The target is a bacterial DUF4258 domain-containing protein, and the chain used here may be a single domain of it. The binding site spans helices, strands and loops, and is rich in arginine and lysine.

Target sequence: MKRIYYTPHLELRLELREIPYNLPKNIYQTSKERYFDTETRKLIAVKLVKYKNKIRELTIIYEETEKEIKLITIHPLKIYQKISRIKSGRWQKL

The starting design is a 92-residue minibinder: GEVIRQARLRTPAPNGNEVTLDVAVFEDGTLEVDIIAPDEDDFADILVPGEVVVVPVSPAVAAALRAALAESPELFEVEVDGNTVTIRRLRQ

Co-folded model of the target and the binder:
């Protein structure tokens, strides 16, 4: 099992946005919807979660090496953003 | 990728609310943009150089967002059309 760690940028966003500290890891570990971003070469995990009293999709942007999973950032994902990225071919379903 | 530049800008909207724009530039030139406005859903995205995105917002928020994005003219071109803000990530 590869080590999962948060970048300093992700930690800053969690604090500033008051996102529960374990939410990015939980989304990464439990998401069944994943993409490869052909433009940034980063990986994407999407999950519908309860966030600030709303049910919404959040996306985790991450990198994977042989030994590590690096979680880089987290943000809400609008359906039109997802459709656009898929239709353009930028996001490829894994 | 590491963040090499970050800025947070706050600008008032005509309706009295404050729009926050948070921008992070990664080593590879991609850019995370994050927009927070009261009474609007959050918007965030990862933009590559040359990319255009359209952000649907109320007219009051669109005006404030234009003002905030103008603070970083080297990163963005911005067009406002009523209820939309079009953001072009510049090739730099």
């Amino acid at each position: 099992m590869k080590r999962i760690y948060y970048t300093p940028h992700l930690e800053l966003r969690l604090e500033l946005r008051e996102i529960p500290y374990n939410l990015p890891k939980n989304i990464y570990q439990t998401s069944k919807e994943r993409y490869f971003d052909t433009e940034t070469r980063k990986l994407i995990a999407v999950k519908l979660v309860k966030y600030k009293n709303k049910i919404r999709e959040l996306t985790i942007i991450y990198e994977e090496t042989e030994k590590e999973i690096k979680l880089i950032t987290i943000h809400p994902l609008k359906i039109y953003q997802k459709i656009s990225r898929i239709k353009s071919g930028r996001w490829q379903k894994l | 990728g590491e963040v090499i530049r970050q800025a947070r800008l706050r600008t008032p909207a005509p309706n009295g609310n404050e729009v926050t724009l948070d921008v992070a530039v990664f080593e590879d030139g991609t850019l995370e943009v994050d927009i927070i406005a009261p009474d609007e859903d959050d918007f965030a995205d990862i933009l590559v150089p040359g990319e255009v995105v359209v952000v649907p917002v109320s007219p009051a928020v669109a005006a404030a967002l234009r003002a905030a994005l103008a603070e970083s003219p080297e990163l963005f071109e911005v067009e406002v059309d009523g209820n939309t803000v079009t953001i072009r990530r510049l090739r730099q």

All structures and effects on binding described here are a model's predictions, and none has been measured.

At the start, binder strand 3 sets E32 against target H9, R13 and T73, and D34 against target R13 and R17. Strand 4 runs past target H75, Q81, R85 and R90, while the acidic loop between these strands reaches target K54 and K78. Replacements always refer to the binder. Each variant is built on and compared with the template, meaning the best design so far.

D45H/I46L/V48K, made together with I35H, ranks lower than the starting design, which remains the template. On strand 4, H45 gives up the aspartate's salt bridge to target R85 and hydrogen bond to Q81, while L46 keeps its backbone bond to target R90 and adds packing on I61. Loop residue K48 pairs with target E39, and position 35 still only grazes target R17. Binder D41 also loses its salt bridge to target K54. No single replacement can be blamed from this variant alone.

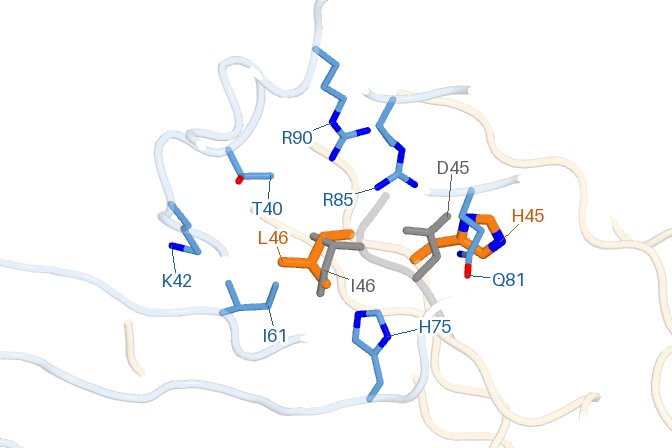
I46L and D45H near target I61, H75, Q81, R85 and R90, with old side chains in gray, new ones in orange and target residues in blue. Dashes in these pictures mark polar contacts in a single prediction; the text follows the consensus of the predictions, so the two can differ.

G1Q/Q6M/I35Q/V48D is predicted to be strongly deleterious and is discarded. The variant cannot be placed reliably on the target, so its contacts are unknown. In the template, the G1 backbone bonds to target E63, Q6 and I35 are marginal, and V48 rests against target E39. An aspartate at 48 could repel that glutamate, though the other replacements may contribute.

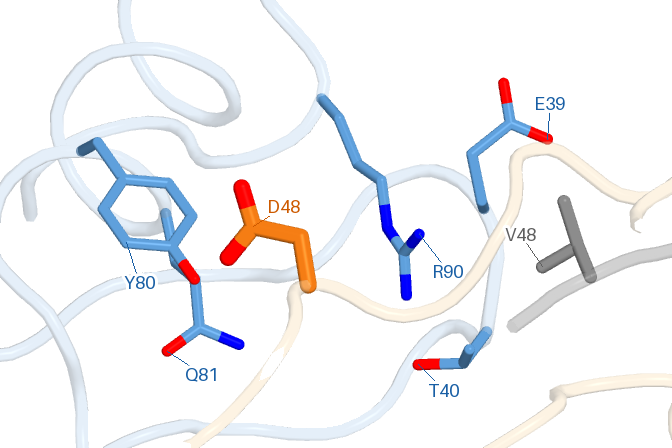
V48D, with the variant overlaid on the template's pose, shown with target E39, T40 and R90.

With V54T/E71Q, predicted affinity rises, and this variant becomes the template. Position 54 on strand 5 only brushes target Y80 as either valine or threonine, and position 71 on the helix has no lasting target contact. In the acidic loop, D39 takes over from D41 as the partner of target K54, and the E40 backbone bonds to target K78. The contacts at the replaced positions do not explain the gain.

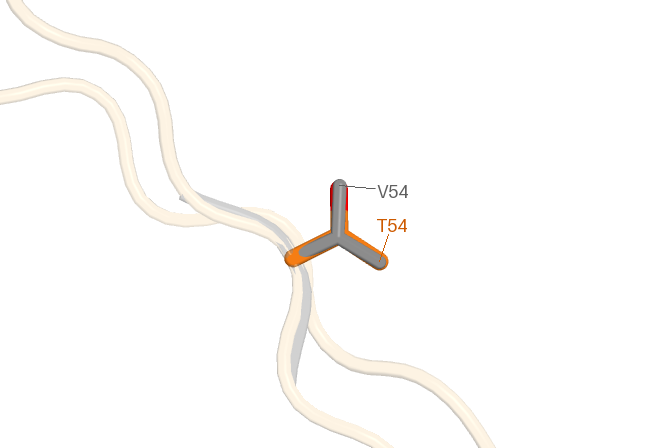
V54T, with no target residue near enough to be drawn.

D22E/A44G is computed to be favorable and is carried forward. On strand 2, the longer E22 keeps the salt bridge to target R13 but no longer packs against it. On strand 4, G44 trades the alanine's packing on target H75 for a backbone hydrogen bond to that residue, and retains its bond to Q81. Removing the methyl group may let the strand lie closer to the target, although the two replacements are not tested separately.

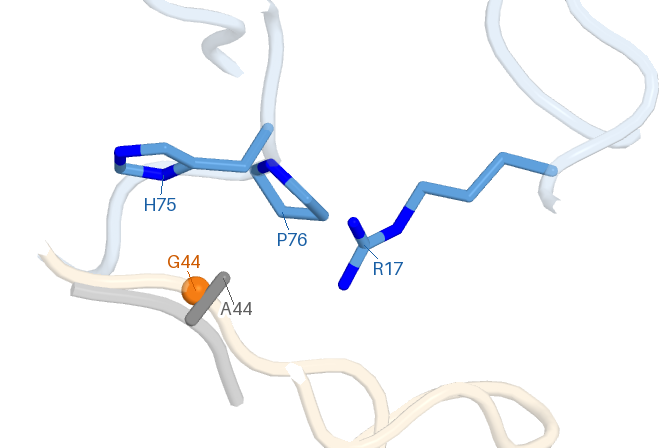
A44G alongside target R17, H75 and P76.

E32L ranks far lower, leaving the template unchanged. The glutamate on strand 3 hydrogen-bonds to target H9 and T73 and forms a salt bridge with R13. Leucine packs against H9 and T73 but can make none of those polar interactions, and new contacts from binder D42 do not compensate. This part of the site appears to need a polar partner, and filling the space is not enough.

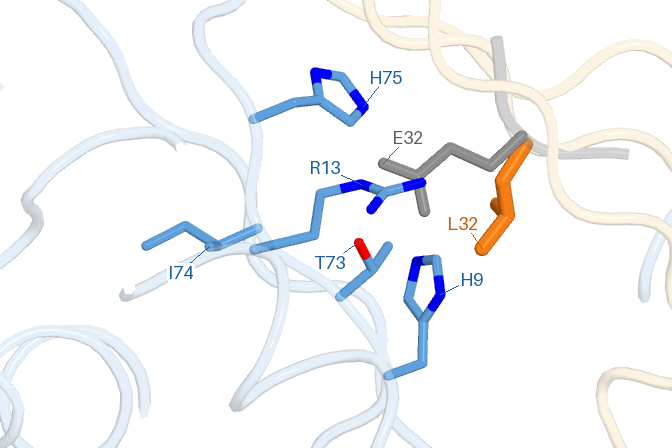
E32L among target H9, R13, T73 and H75.

R10K/F26D/I35L/E40Q is predicted to impair binding severely and is dropped. No dependable binding pose emerges. In the template, F26 on strand 2 lies against target H9 and I72, R10 skims target L16, and the backbones of I35 and E40 bond to target R17 and K78, respectively. Exchanging an aromatic ring for a small charged group beside an isoleucine is a plausible cause, but it is not isolated here.

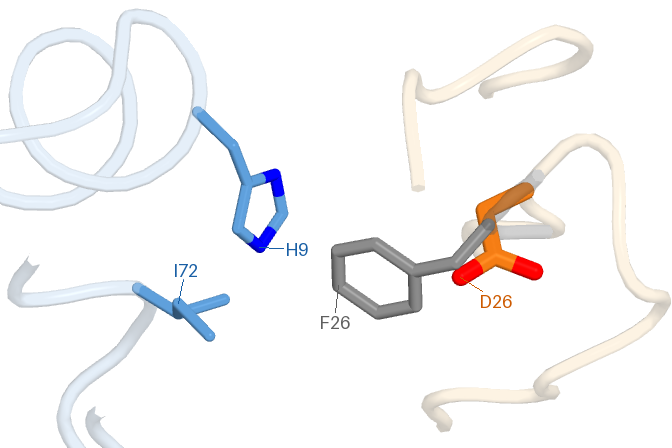
F26D with target H9 and I72.

For R8E/E22R/I35L/E40I, predicted affinity falls sharply, so the template stays. R22 packs on target L16 but loses the salt bridge to R13, as expected when an acid becomes a base. E8 on strand 1 loses the arginine's packing on target L16, and positions 35 and 40 lose their backbone bonds to target R17 and K78. Binder E32 also parts from target R13. Poorer pairing with the target's basic residues probably contributes.

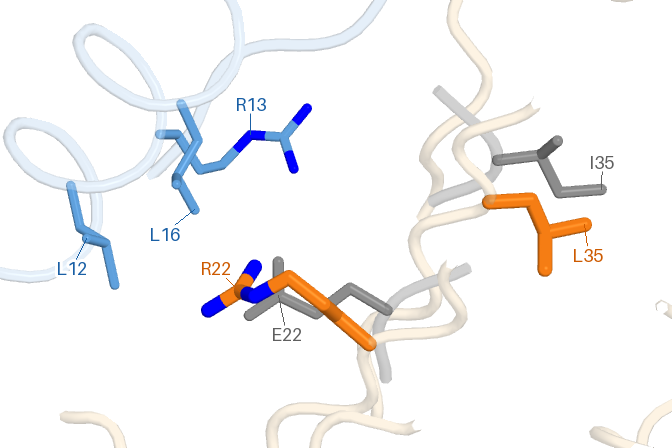
E22R and I35L near target L12, R13 and L16.

Q6F is computed to be unfavorable and is not kept. The glutamine on strand 1 makes only glancing contact with target H9 and L12, whereas phenylalanine packs on both and on L16. Meanwhile the acidic loop rearranges: D39 and E40 lose their bonds to target K54, R56 and K78, while D41 and D42 find new salt bridges. The ring may gain its local packing by shifting the binder into a poorer overall fit.

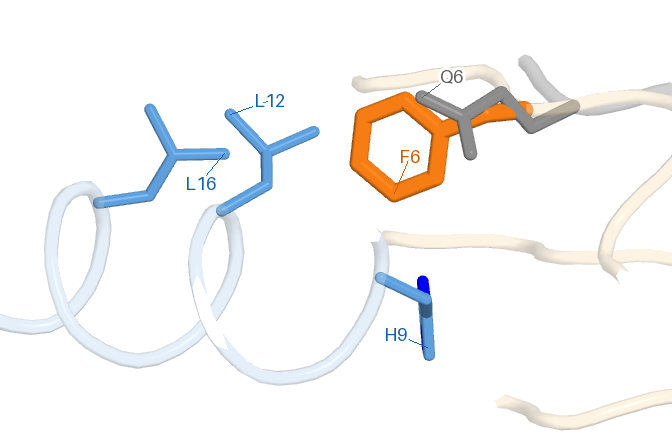
Q6F beside target H9, L12 and L16.

Q6W/F43S ranks much lower than the template and is set aside. Despite its size, W6 only grazes target L16. On strand 4, F43 packs on target Q81 and makes a backbone bond to R17; serine loses both and contacts K78 instead. Binder D39 again lets go of target K54 and R56. Either added bulk at 6 or the missing ring at 43 could be responsible.

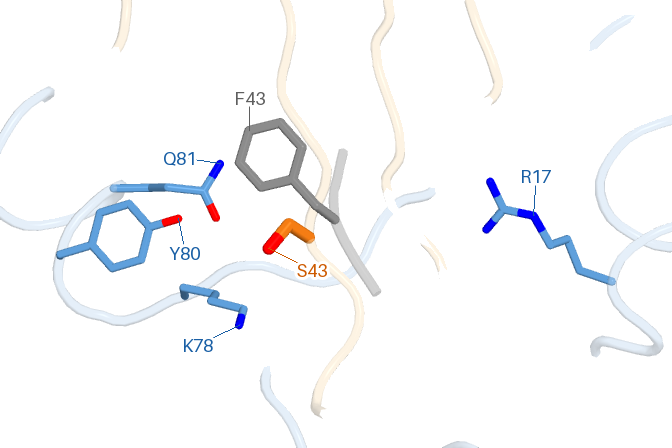
F43S with target R17, K78, Y80 and Q81.

E40S is predicted to be deleterious, so the template retains its glutamate. This loop position bonds to target K78 through its backbone with either side chain, and the contacts offer no explanation. One possibility is that negative charge helps near such a basic surface even without a steady salt bridge.

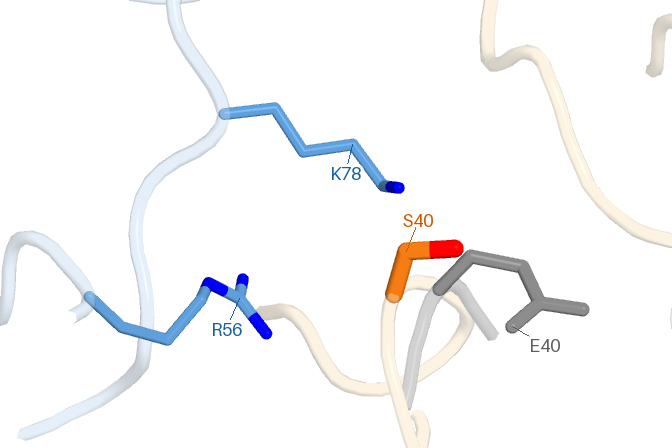
E40S near target R56 and K78.

R8M/D34E is computed to be highly unfavorable and is not carried forward. On strand 3, E34 keeps the aspartate's packing and salt bridges with target R13 and R17. M8 no longer reaches target L16, and binder D39 loses target K54 and R56. The longer acid may hold the same partners only by displacing its surroundings, but its effect cannot be separated from that of R8M.

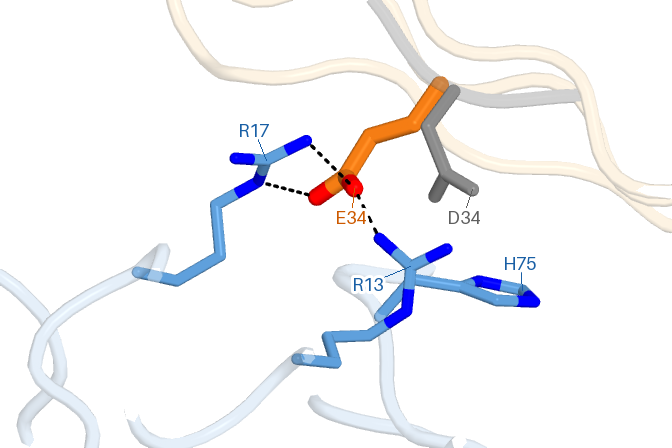
D34E with target R13, R17 and H75.

Predicted affinity falls steeply with A24L/D45P, and the template stands. The bound arrangement is too uncertain to yield contacts. In the template, A24 on strand 2 sits just within reach of target H9 and R13, and D45 pairs with target R85. Leucine may crowd the first spot. Proline, with no backbone NH and a restricted geometry, may distort strand 4, where the neighboring residues bond to the target through their backbones.

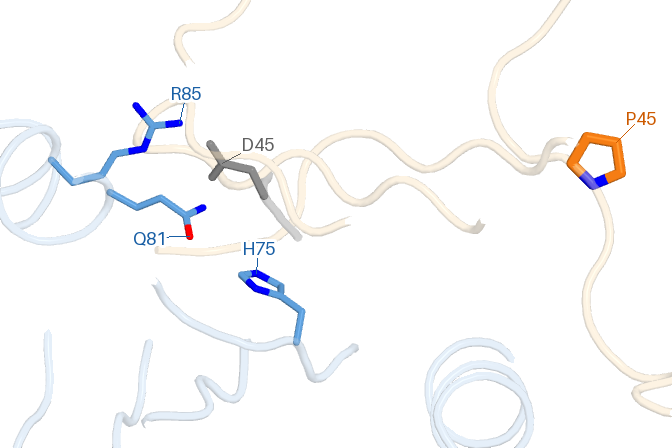
D45P, with the variant superimposed on the template's pose, near target H75, Q81 and R85.

V48K on its own ranks far lower and is rejected. Lysine preserves the valine's packing on target E39 and adds a salt bridge to it. Elsewhere, binder D34 loses its packing on target R17 and binder D39 its salt bridge to target K54, although D42 and F43 gain contacts. The local contacts do not account for so large a loss. Extra positive charge may be costly near a basic site, or the loop may depend on valine for its shape.

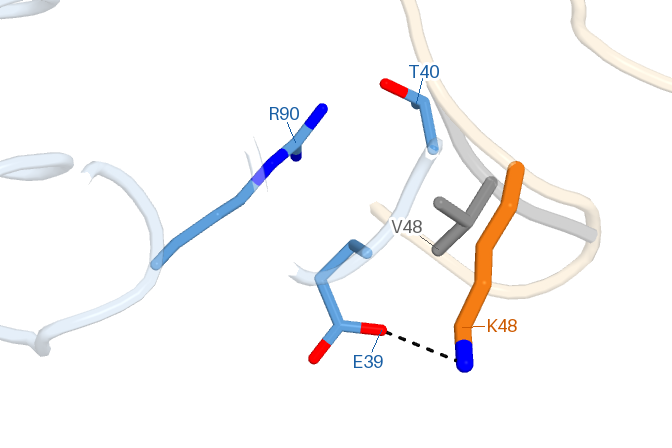
V48K beside target E39, T40 and R90.

D45A is predicted to improve binding and gives the new template. Alanine forfeits the salt bridge to target R85 and only lightly touches H75 and Q81. Binder E22 now packs on target L16, and binder D42 moves from target P76 to Y51 and K52. Binder D28 loses target K42, and F43 loses its packing on target Q81. The bridge from position 45 is evidently dispensable, perhaps because a small, neutral side chain lets strand 4 settle without having to shed water from a charge.

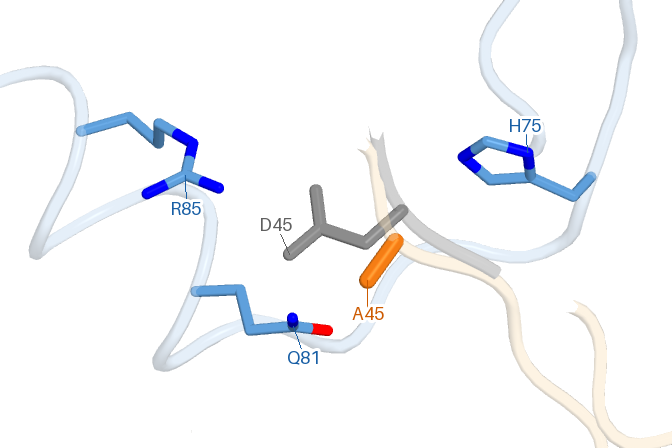
D45A with target H75, Q81 and R85.

Q6K/T20V/E22Y/E32L is predicted to be highly deleterious and is discarded. K6 and V20 lose the faint contacts of their predecessors. Y22 packs on target L12 and R13 but cannot form the glutamate's salt bridge. L32 keeps only its packing on target T73, losing the hydrogen bonds to H9, T73 and H75 and the bridge to R13. The result agrees with that of E32L alone, so it says little about the other replacements.

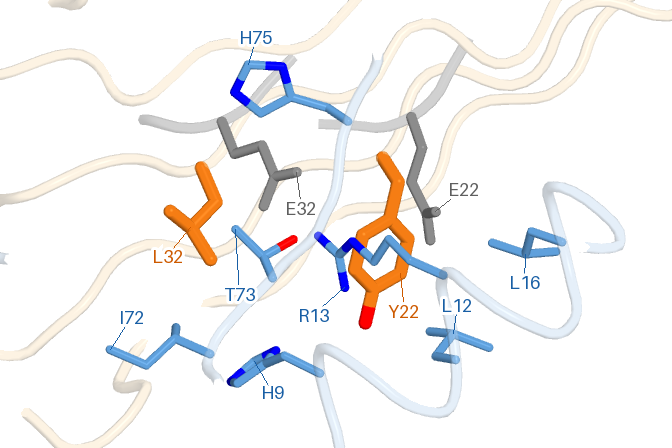
E32L and E22Y among target H9, L12, R13, L16, T73 and H75.

A7R/A24S/A67R/F76R ranks higher, and all four replacements enter the template. Positions 7 on strand 1, 67 on the helix and 76 in a loop make no sustained target contact before or after, and S24 brushes target H9 and R13 as alanine does. Binder F43 regains packing on target Q81, and I46 packs on target I61. However, binder E32 loses its salt bridge to target R13, and binder R8 comes close to that like charge. The benefit may be indirect, since the contacts do not clearly explain it.

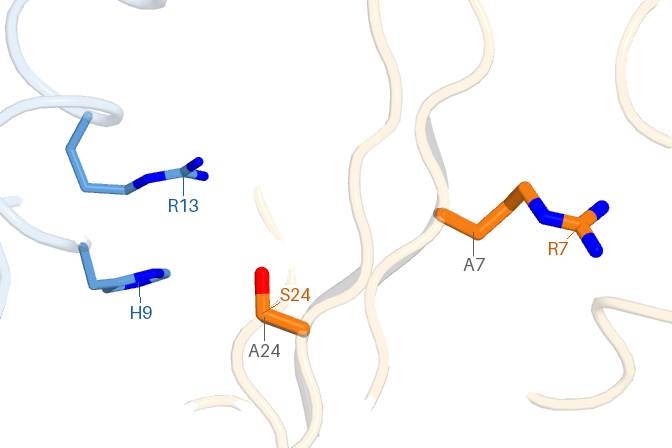
A24S and A7R, shown with target H9 and R13.

F43H/V55F is predicted to impair binding and is not adopted. H43 retains the backbone bond to target R17, but packs on K78 in place of Y80 and Q81. Position 55 on strand 5 stays at the fringe of target Y80. Serine at 43 shows a similar move to K78, which suggests that phenylalanine suits this spot better than more polar residues, though neither replacement is tested alone.

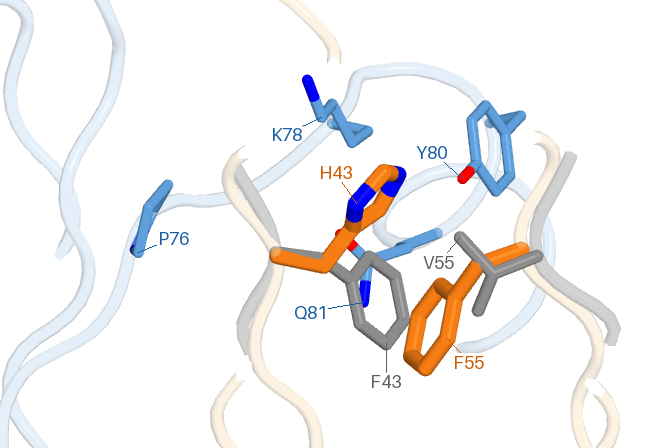
F43H and V55F near target P76, K78, Y80 and Q81.

The best design carries A7R/D22E/A24S/A44G/D45A/V54T/A67R/E71Q/F76R. It ranks far higher than the starting design, and its interface is predicted with confidence.

Final sequence: GEVIRQRRLRTPAPNGNEVTLEVSVFEDGTLEVDIIAPDEDDFGAILVPGEVVTVPVSPAVAAALRRALAQSPELREVEVDGNTVTIRRLRQ

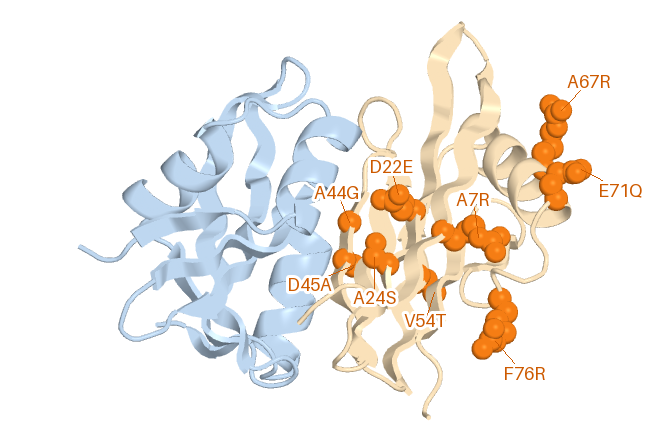
The final complex, with the target in pale blue, the binder in pale orange and the side chains that differ from the start as orange spheres.

The predictions favor a binder that presents an acidic face to this basic site. The clearest requirement is at position 32, where glutamate hydrogen-bonds to target H9 and T73. Binder E22 and D34 pair with target R13, and D34 also with R17. In the loop, binder D39, E40 and D42 engage target K54, K78, and R17 with K52, respectively, while binder E51 pairs with target R85 and R90.

Strand 4 binds largely through its backbone, to target R17, H75, Q81, R85 and R90. The favored pattern there is small residues, G44 and A45, between hydrophobic ones: F43 on target Y80 and Q81, and I46 on target I61. Further nonpolar packing comes from binder V3 and F26 on target H9, I36 on target L16 and R17, and V48 on target E39.

Single replacements argue against leucine at 32, lysine at 48, serine at 40 and phenylalanine at 6. Combined variants suggest, less firmly, avoiding proline in strand 4, loss of the acid at 22, a longer acid at 34, and polar residues in place of F26 or F43. An added salt bridge or packing contact does not by itself raise predicted affinity, so each is best judged together with what happens across the rest of the interface.